Designing a nanobody against the ribonuclease VapC

How does a protein grip a surface where oily and charged side chains lie side by side? Covering hydrocarbon is generally favorable, but covering a charge strips away its water, a cost that a well-placed partner must repay. That is the problem posed by a largely helical site on the ribonuclease VapC from Opitutaceae. The structures and outcomes we discuss are computed predictions, plausible but untested by experiment.

The target sequence: MLFDSEFIIRLAGQGGKPWQRRALAFIDANLDAPLYTSRICWTEFAEGCDSPAEVAAALDMFTVLEIDERVAWHASRIGRLLKGRGLHIGDNDIWIAATALAHALPLVSNNAKHFTRVPGLELRAY

The starting nanobody: DVQLQASGGGSVQAGGSLRLSCVASQNVEDMKALGWYRQVPGSQRERVALIIKHPTDDAGSVEGRFTISRDNAKNSIYLQMNNLKPEDSAVYYCRAYLNSEYWGQGTQVTVSS

Modelled complex:
Amino acid sequence: MLFDSEFIIRLAGQGGKPWQRRALAFIDANLDAPLYTSRICWTEFAEGCDSPAEVAAALDMFTVLEIDERVAWHASRIGRLLKGRGLHIGDNDIWIAATALAHALPLVSNNAKHFTRVPGLELRAY
Amino acid sequence: DVQLQASGGGSVQAGGSLRLSCVASQNVEDMKALGWYRQVPGSQRERVALIIKHPTDDAGSVEGRFTISRDNAKNSIYLQMNNLKPEDSAVYYCRAYLNSEYWGQGTQVTVSS
Repeated sequence: MLFDSEFIIRLAGQGGKPWQRRALAFIDANLDAPLYTSRICWTEFAEGCDSPAEVAAALDMFTVLEIDERVAWHASRIGRLLKGRGLHIGDNDIWIAATALAHALPLVSNNAKHFTRVPGLELRAY
Repeated sequence: DVQLQASGGGSVQAGGSLRLSCVASQNVEDMKALGWYRQVPGSQRERVALIIKHPTDDAGSVEGRFTISRDNAKNSIYLQMNNLKPEDSAVYYCRAYLNSEYWGQGTQVTVSS
């Protein structure tokens, strides 16, 4: 499963205790699966950190997926499709969705408004 | 195989405190997750507190009255339970996840009004 930056922020407790509890519950129910995030989500989480050590500590249990040619191809297809339909999602969200599609992973996110616009993306709320 | 030994349960009056302990047969620092759960007969186990394998995740308490902690040197986790209420009465289980889940045998907590 691929986790967005808001999930990681909430897991770290920065969204308050009720959200942290929900994020923890989701992790606890899925401990037998590999946990992924994107380099984009790494970057978004890092904006709120004071050091690289803080980022490394927070993301220790996640495998960070990089942007390669395959991810870039998926991002181009999403961008083309959304533009053709007059729809919009943020640039970072395009790259997050593309990472999930390139690796055939469900995306864990509560941002249904944006991510349901991406065809073929399995979205899991928490 | 990970073996977990839970202890520290007992009877206490409402408003009291208890500290549960769980000793692991393997290094708790290597566990993907460590937690405390409780169960009342006829109900499913309920998560009370959780530590994810991450040095800054010691704030895994699901309620302001209970605090989970870890002691890597003693291969132990703890649950500090404050301001106990009769509804906290249950069997408390420690859990560790390494490559699968492992459970302690449970320790009974009974809170009288």

Numbering runs sequentially along each chain, with no antibody scheme. Target residues are always labelled as such, and all others are the binder's.

At the start, framework residues Y37 and R47 join R95 of CDR3 around target D28. In CDR2, L50 and I52 lie against target L24, while H54 reaches target A57 and D60. K32 and A33 of CDR1 meet target L31, as does Y97 of CDR3. We compare each variant with the working design, the best one so far.

What would you expect from K53N and D58Y together in CDR2?

Prediction: Expect much stronger binding. Neither old residue has a steady contact. N53 now hydrogen-bonds to target D60 and rests against target M61, while Y58 grazes target R21. The binder shifts, bringing P55 onto target L24 and D57 into a salt bridge with target R21, although Y37 lets go of target D28 and R47 of target A25. We cannot divide the credit between the substitutions, and both enter the working design.

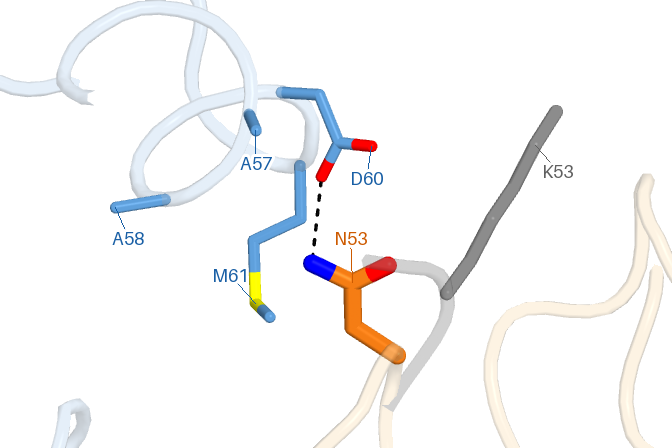
K53N, with the old side chain gray, the new one orange, and target A57, A58, D60 and M61 blue. Dashes in these pictures mark polar contacts in a single prediction; only those that persist from model to model count as bonds in the text.

Is binding preserved in the variant with I52T and R95K?

Prediction: No, modelled binding is reduced. I52 touches target L24, I27, D28 and M61, whereas the smaller, more polar threonine keeps only target M61. K95 still pairs with target D28. The pose shifts, and K32 trades its hydrogen bond to target L31 for a salt bridge with target D60. Either substitution could be responsible, and we keep neither.

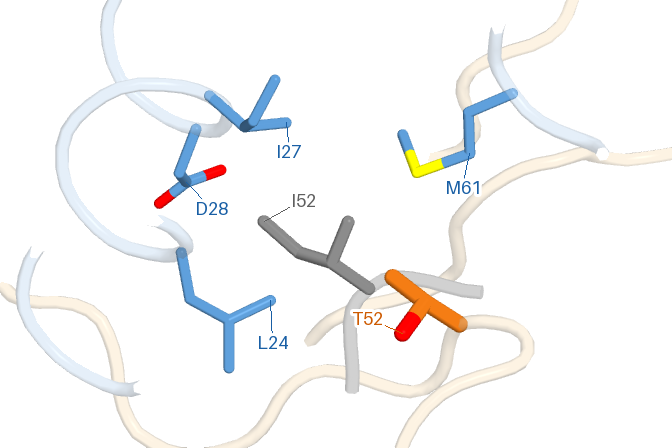
I52T with target L24, I27, D28 and M61.

How does S100G, in CDR3, compare with the working design in affinity?

Prediction: The two are closely matched in computed affinity. Neither serine nor glycine makes a lasting contact here. Elsewhere T56 and D57 gain polar contacts with target K17, to no clear benefit. S100 stays.

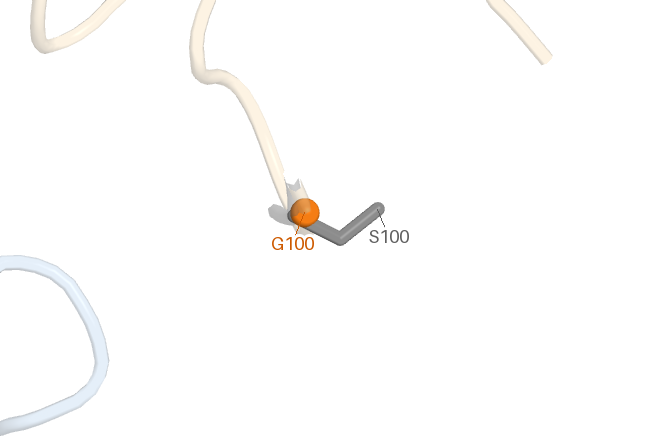
S100G, with no target residue near enough to draw.

Should we consider K32V with P55T a downgrade?

Prediction: Yes, a large one. K32 lies against target L31 and hydrogen-bonds to its backbone, and P55 rests on target L24. Valine cannot make that side-chain bond, and threonine lacks proline's rigid ring. Either loss might matter, but the variant cannot be placed reliably, so its contacts are unknown. Both substitutions are dropped.

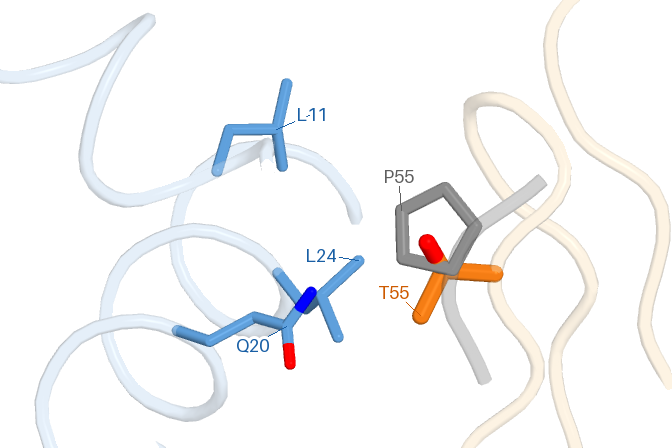
P55T with target L11, Q20 and L24.

Is binding worse or better with L50I and R95Q?

Prediction: Expect it to be far worse. Both original residues meet target D28, L50 by packing and R95 through a salt bridge. Neutral glutamine cannot supply that charge, and isoleucine branches closer to the backbone than leucine. No trustworthy pose emerges, and we cannot separate the two effects. The working design stands.

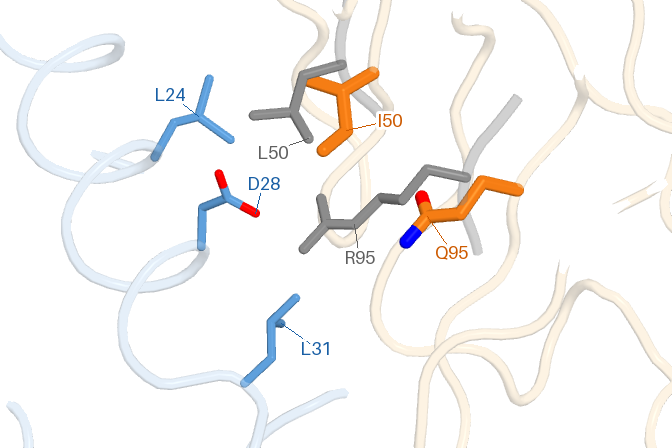
L50I and R95Q with target L24, D28 and L31.

What would you expect D57Q to do to binding strength, if anything?

Prediction: Probably weaken it greatly. D57 lies against target R21 and forms a salt bridge with it, while the variant has no dependable placement. Glutamine is longer and uncharged, so the lost charge pair is a reasonable suspect. We keep D57.

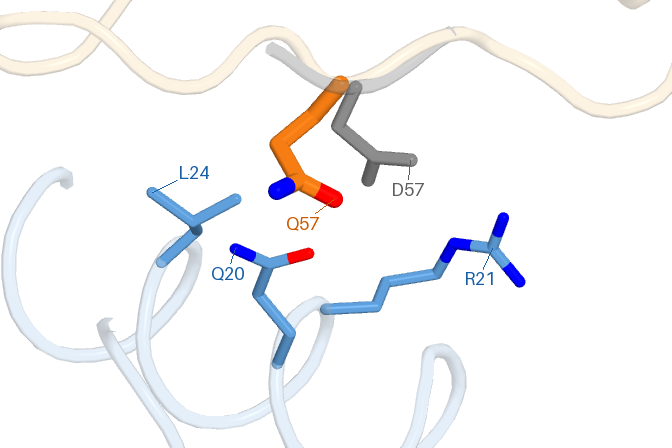
D57Q laid onto the earlier design's pose, with target Q20, R21 and L24.

What would you expect if we applied D57E instead?

Prediction: Expect weaker binding, though the loss is smaller than with glutamine. E57 preserves the salt bridge to target R21 and even reaches target L24, so the contacts alone do not explain the decline. Together the two variants suggest that negative charge matters and that the shorter aspartate positions it better. D57 stays.

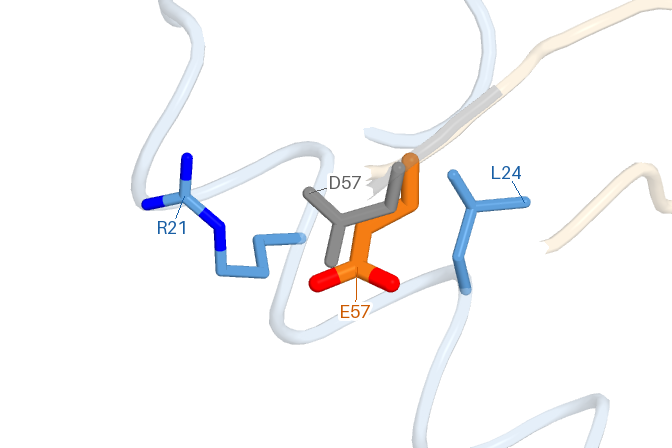
D57E with target R21 and L24.

Is binding preserved with T56F, next door in CDR2?

Prediction: No, it is expected to fall sharply. T56 only brushes target L24, and the variant finds no convincing position. So slight a contact explains little. Perhaps the bulky ring crowds the interface or reshapes the loop. We retain threonine.

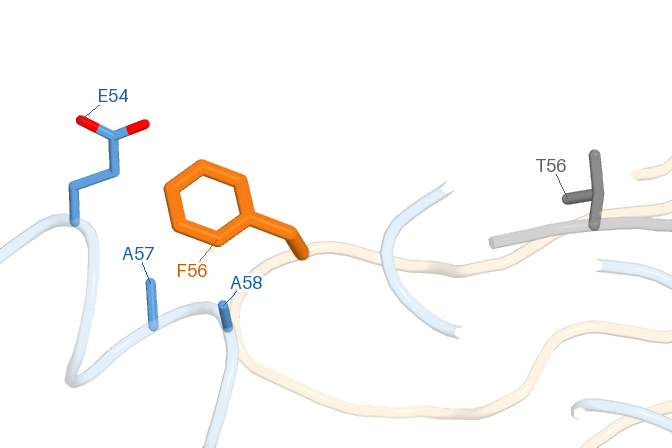
T56F laid onto the earlier design's pose, with target E54, A57 and A58.

How does the variant with L50D and R95L compare in affinity?

Prediction: Its computed affinity falls far short, and its pose is uncertain. Leucine at 95 removes a positive partner of target D28, while aspartate replaces the L50 that lay against that same acid. Lost attraction and added repulsion are both plausible, though neither is isolated. We discard the pair.

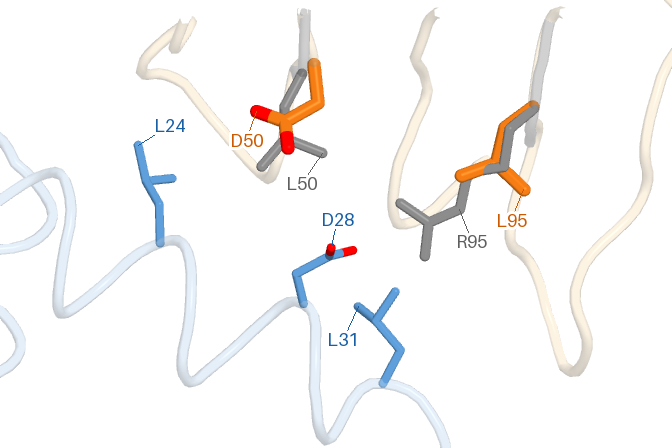
L50D and R95L with target L24, D28 and L31.

Should Y97R, in CDR3, count as a downgrade?

Prediction: Yes, a severe one. Tyrosine lies against target L31 and hydrogen-bonds to the backbone of target D32. Arginine keeps the first contact but loses the bond, and A33 comes away from target L31. A rigid ring with a polar tip seems to serve both purposes better than a flexible, charged chain. Y97 remains.

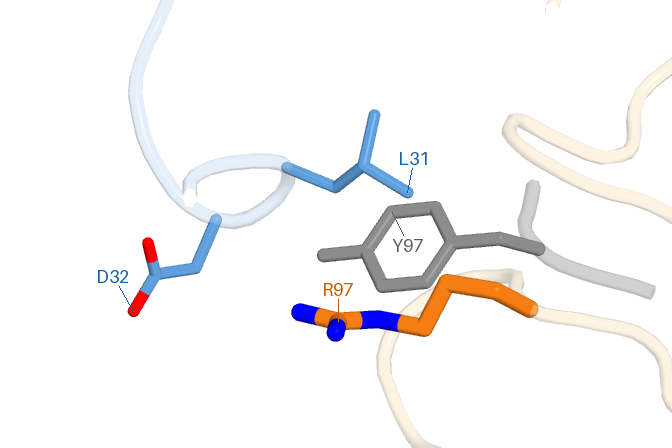
Y97R with target L31 and D32.

Is binding worse or better with Y58N?

Prediction: Modelled binding is much worse. Y58 makes only glancing contact with target R21, yet with asparagine the binder has no reliable pose. Direct contacts do not account for this, although the ring may support the shape of CDR2. We keep Y58.

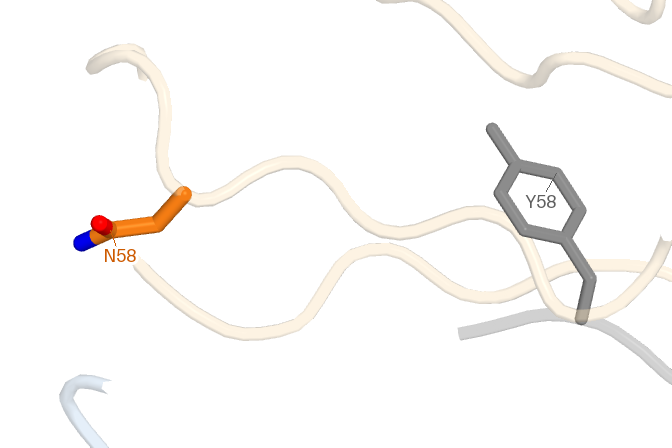
Y58N laid onto the earlier design's pose, with no target residue near enough to draw.

What, if anything, would Y97V do to binding strength?

Prediction: Expect it to weaken greatly. The variant's placement is unresolved, but valine has neither tyrosine's reach toward target L31 nor a hydroxyl to offer the backbone of target D32. Being hydrophobic is apparently not enough here, and tyrosine stays.

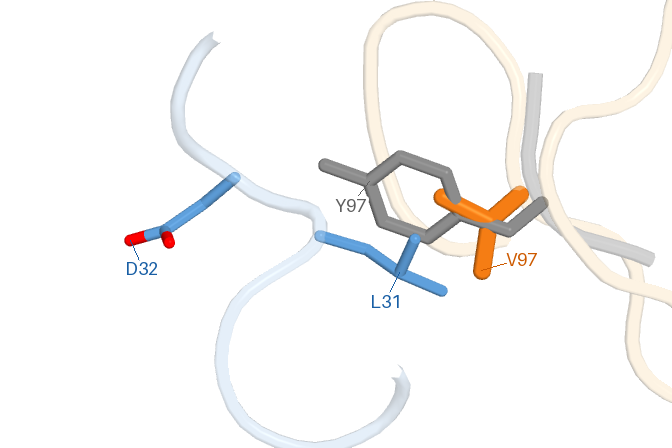
Y97V with target L31 and D32.

What would you expect from R95K on its own?

Prediction: Expect much weaker binding. Both residues form a salt bridge with target D28, so the contacts leave the loss unexplained. Arginine's flat guanidinium group may offer hydrogen-bond geometry that lysine cannot match. Notice that the loss was milder alongside I52T, where the pose shifted, so effects need not add up. We retain R95.

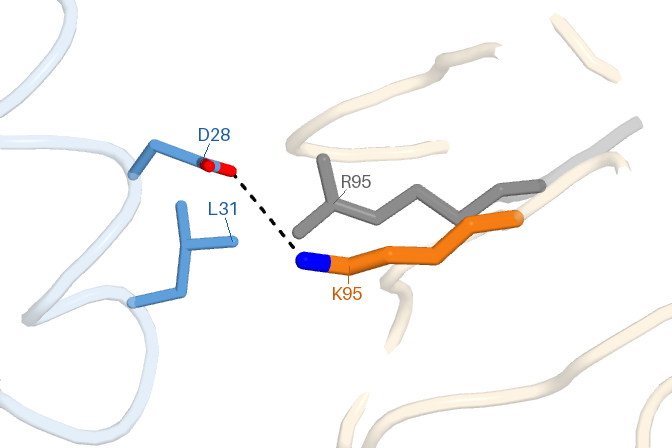
R95K with target D28 and L31.

Is binding preserved when I52V accompanies R95K?

Prediction: No, computed binding drops steeply, and no credible pose remains. Valine offers less hydrocarbon to target L24, I27, D28 and M61 than isoleucine does. But R95K alone already causes a large loss, so we learn little about valine itself. Neither is kept.

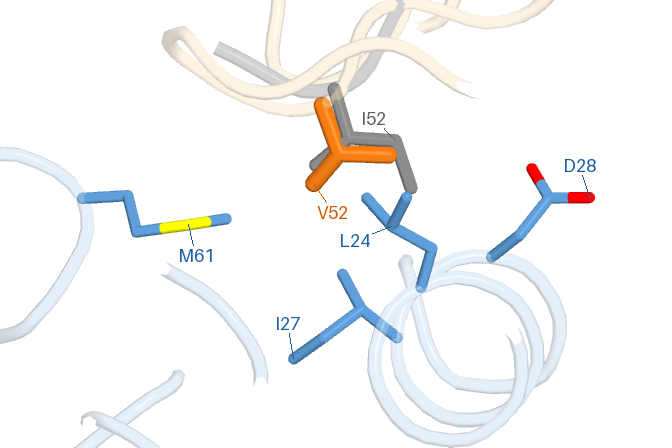
I52V with target L24, I27, D28 and M61.

How does P55F compare with the working design in affinity?

Prediction: It is expected to outperform the working design. Proline touches only target L24, whereas phenylalanine spreads across target L11, L24 and M61. I52 loses touch with target L24, but the large ring plausibly more than compensates by covering this oily patch. F55 joins the working design.

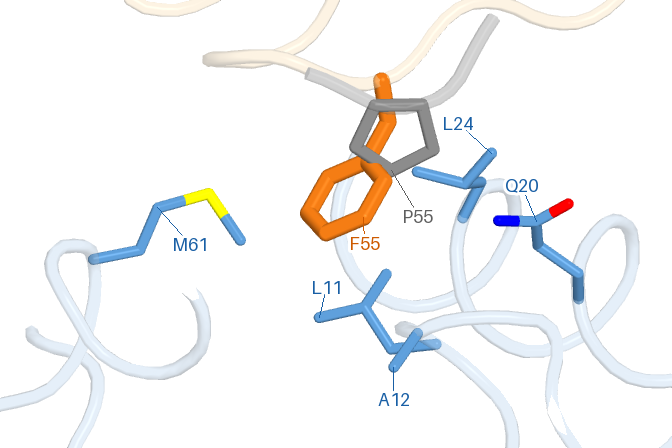
P55F with target L11, A12, Q20, L24 and M61.

Should we consider the neighboring substitution H54I a downgrade?

Prediction: No, an upgrade. Histidine only skims target A57 and D60, while isoleucine settles against target A57, a natural match for alanine's methyl group. N53 exchanges its bond to target D60 for hydrogen bonds to the backbone of target A57 and A58. I52 regains target L24, though A33 leaves target L31. The benefit may come partly from this resettling of the loop. We carry I54 forward.

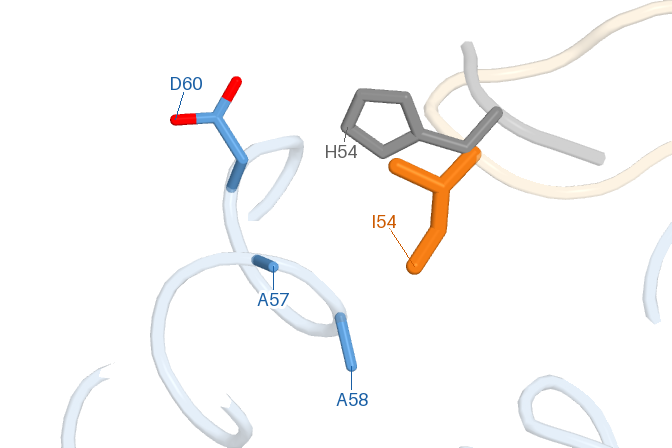
H54I with target A57, A58 and D60.

Is binding worse or better with N53R and I54N?

Prediction: Expect it to be worse. R53 stays against target M61 and gains a salt bridge with target D60, but gives up the backbone bonds to target A57 and A58. N54 loses isoleucine's hold on target A57, and F55 leaves target A58, while A33 returns to target L31. The new charge pair apparently cannot repay the lost fit, though we cannot blame either substitution alone. Both are dropped.

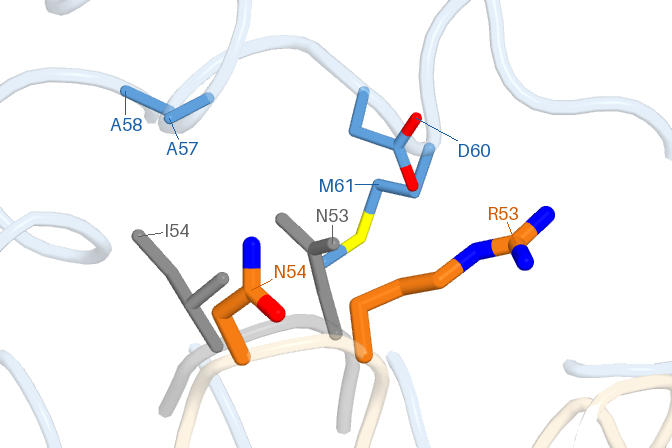
N53R and I54N with target A57, A58, D60 and M61.

What would Y97R do to binding now that F55 and I54 are in place?

Prediction: Probably weaken it, though less drastically than before. Arginine again touches target L31 without tyrosine's bond to the backbone of target D32, and N53 loses its bond to target A58. The preference for tyrosine holds in both settings, so Y97 stays.

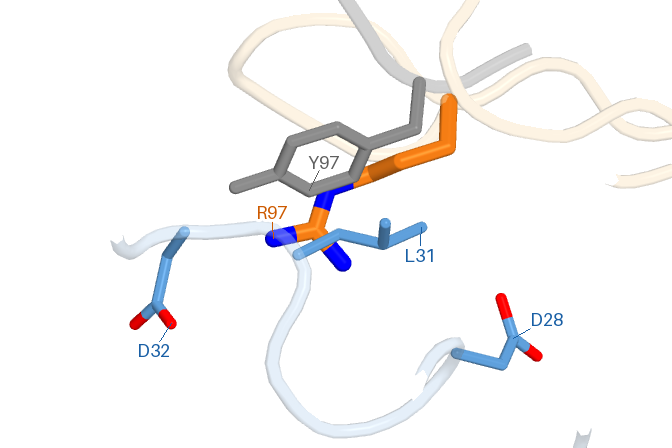
Y97R with target D28, L31 and D32.

What would you expect if we applied Y58H?

Prediction: Expect roughly unchanged binding. Tyrosine's light touch on target R21 gives way to a backbone hydrogen bond with that residue, while Y97 loses its bond to target D32. Since histidine is tolerated and asparagine is not, an aromatic ring may be what this position needs. The working design keeps Y58.

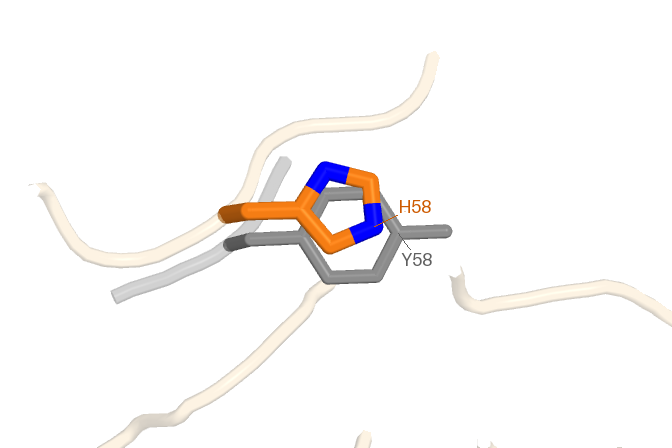
Y58H, with no target residue near enough to draw.

The best design overall therefore carries K53N, H54I, P55F and D58Y, all in CDR2. It is predicted to bind far better than the starting nanobody, and its interface is modelled with confidence.

Its sequence: DVQLQASGGGSVQAGGSLRLSCVASQNVEDMKALGWYRQVPGSQRERVALIINIFTDYAGSVEGRFTISRDNAKNSIYLQMNNLKPEDSAVYYCRAYLNSEYWGQGTQVTVSS

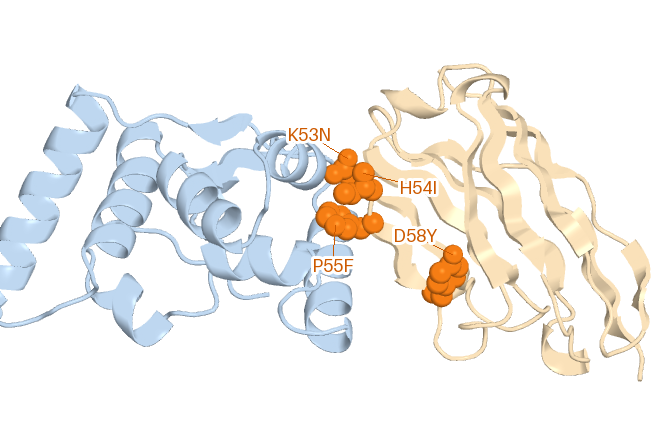
The final complex, with the target pale blue, the binder pale orange, and side chains that differ from the start as orange spheres.

So what does this target want from a binder? The predictions favor hydrophobic cover from CDR2: isoleucine at 52 over target L24, I27 and M61, phenylalanine at 55 reaching target L11, A12, L24, A58 and M61, and isoleucine at 54 against target A57. Among them, asparagine at 53 bonds to the target's backbone.

Around that center, they favor matched charges. R95 and R47 pair with target D28, and D57 with target R21. Framework E63 also pairs with target K17 and R21, although neither it nor R47 is tested by substitution. They also favor tyrosine at 97, beside target L31 and D32, and an aromatic ring at 58.

The predictions argue against neutralizing or lengthening D57, putting a bulky ring at 56, replacing Y97 with arginine or valine, and treating lysine as equivalent to R95. At this site, the shape of a side chain appears to matter even when its charge is preserved.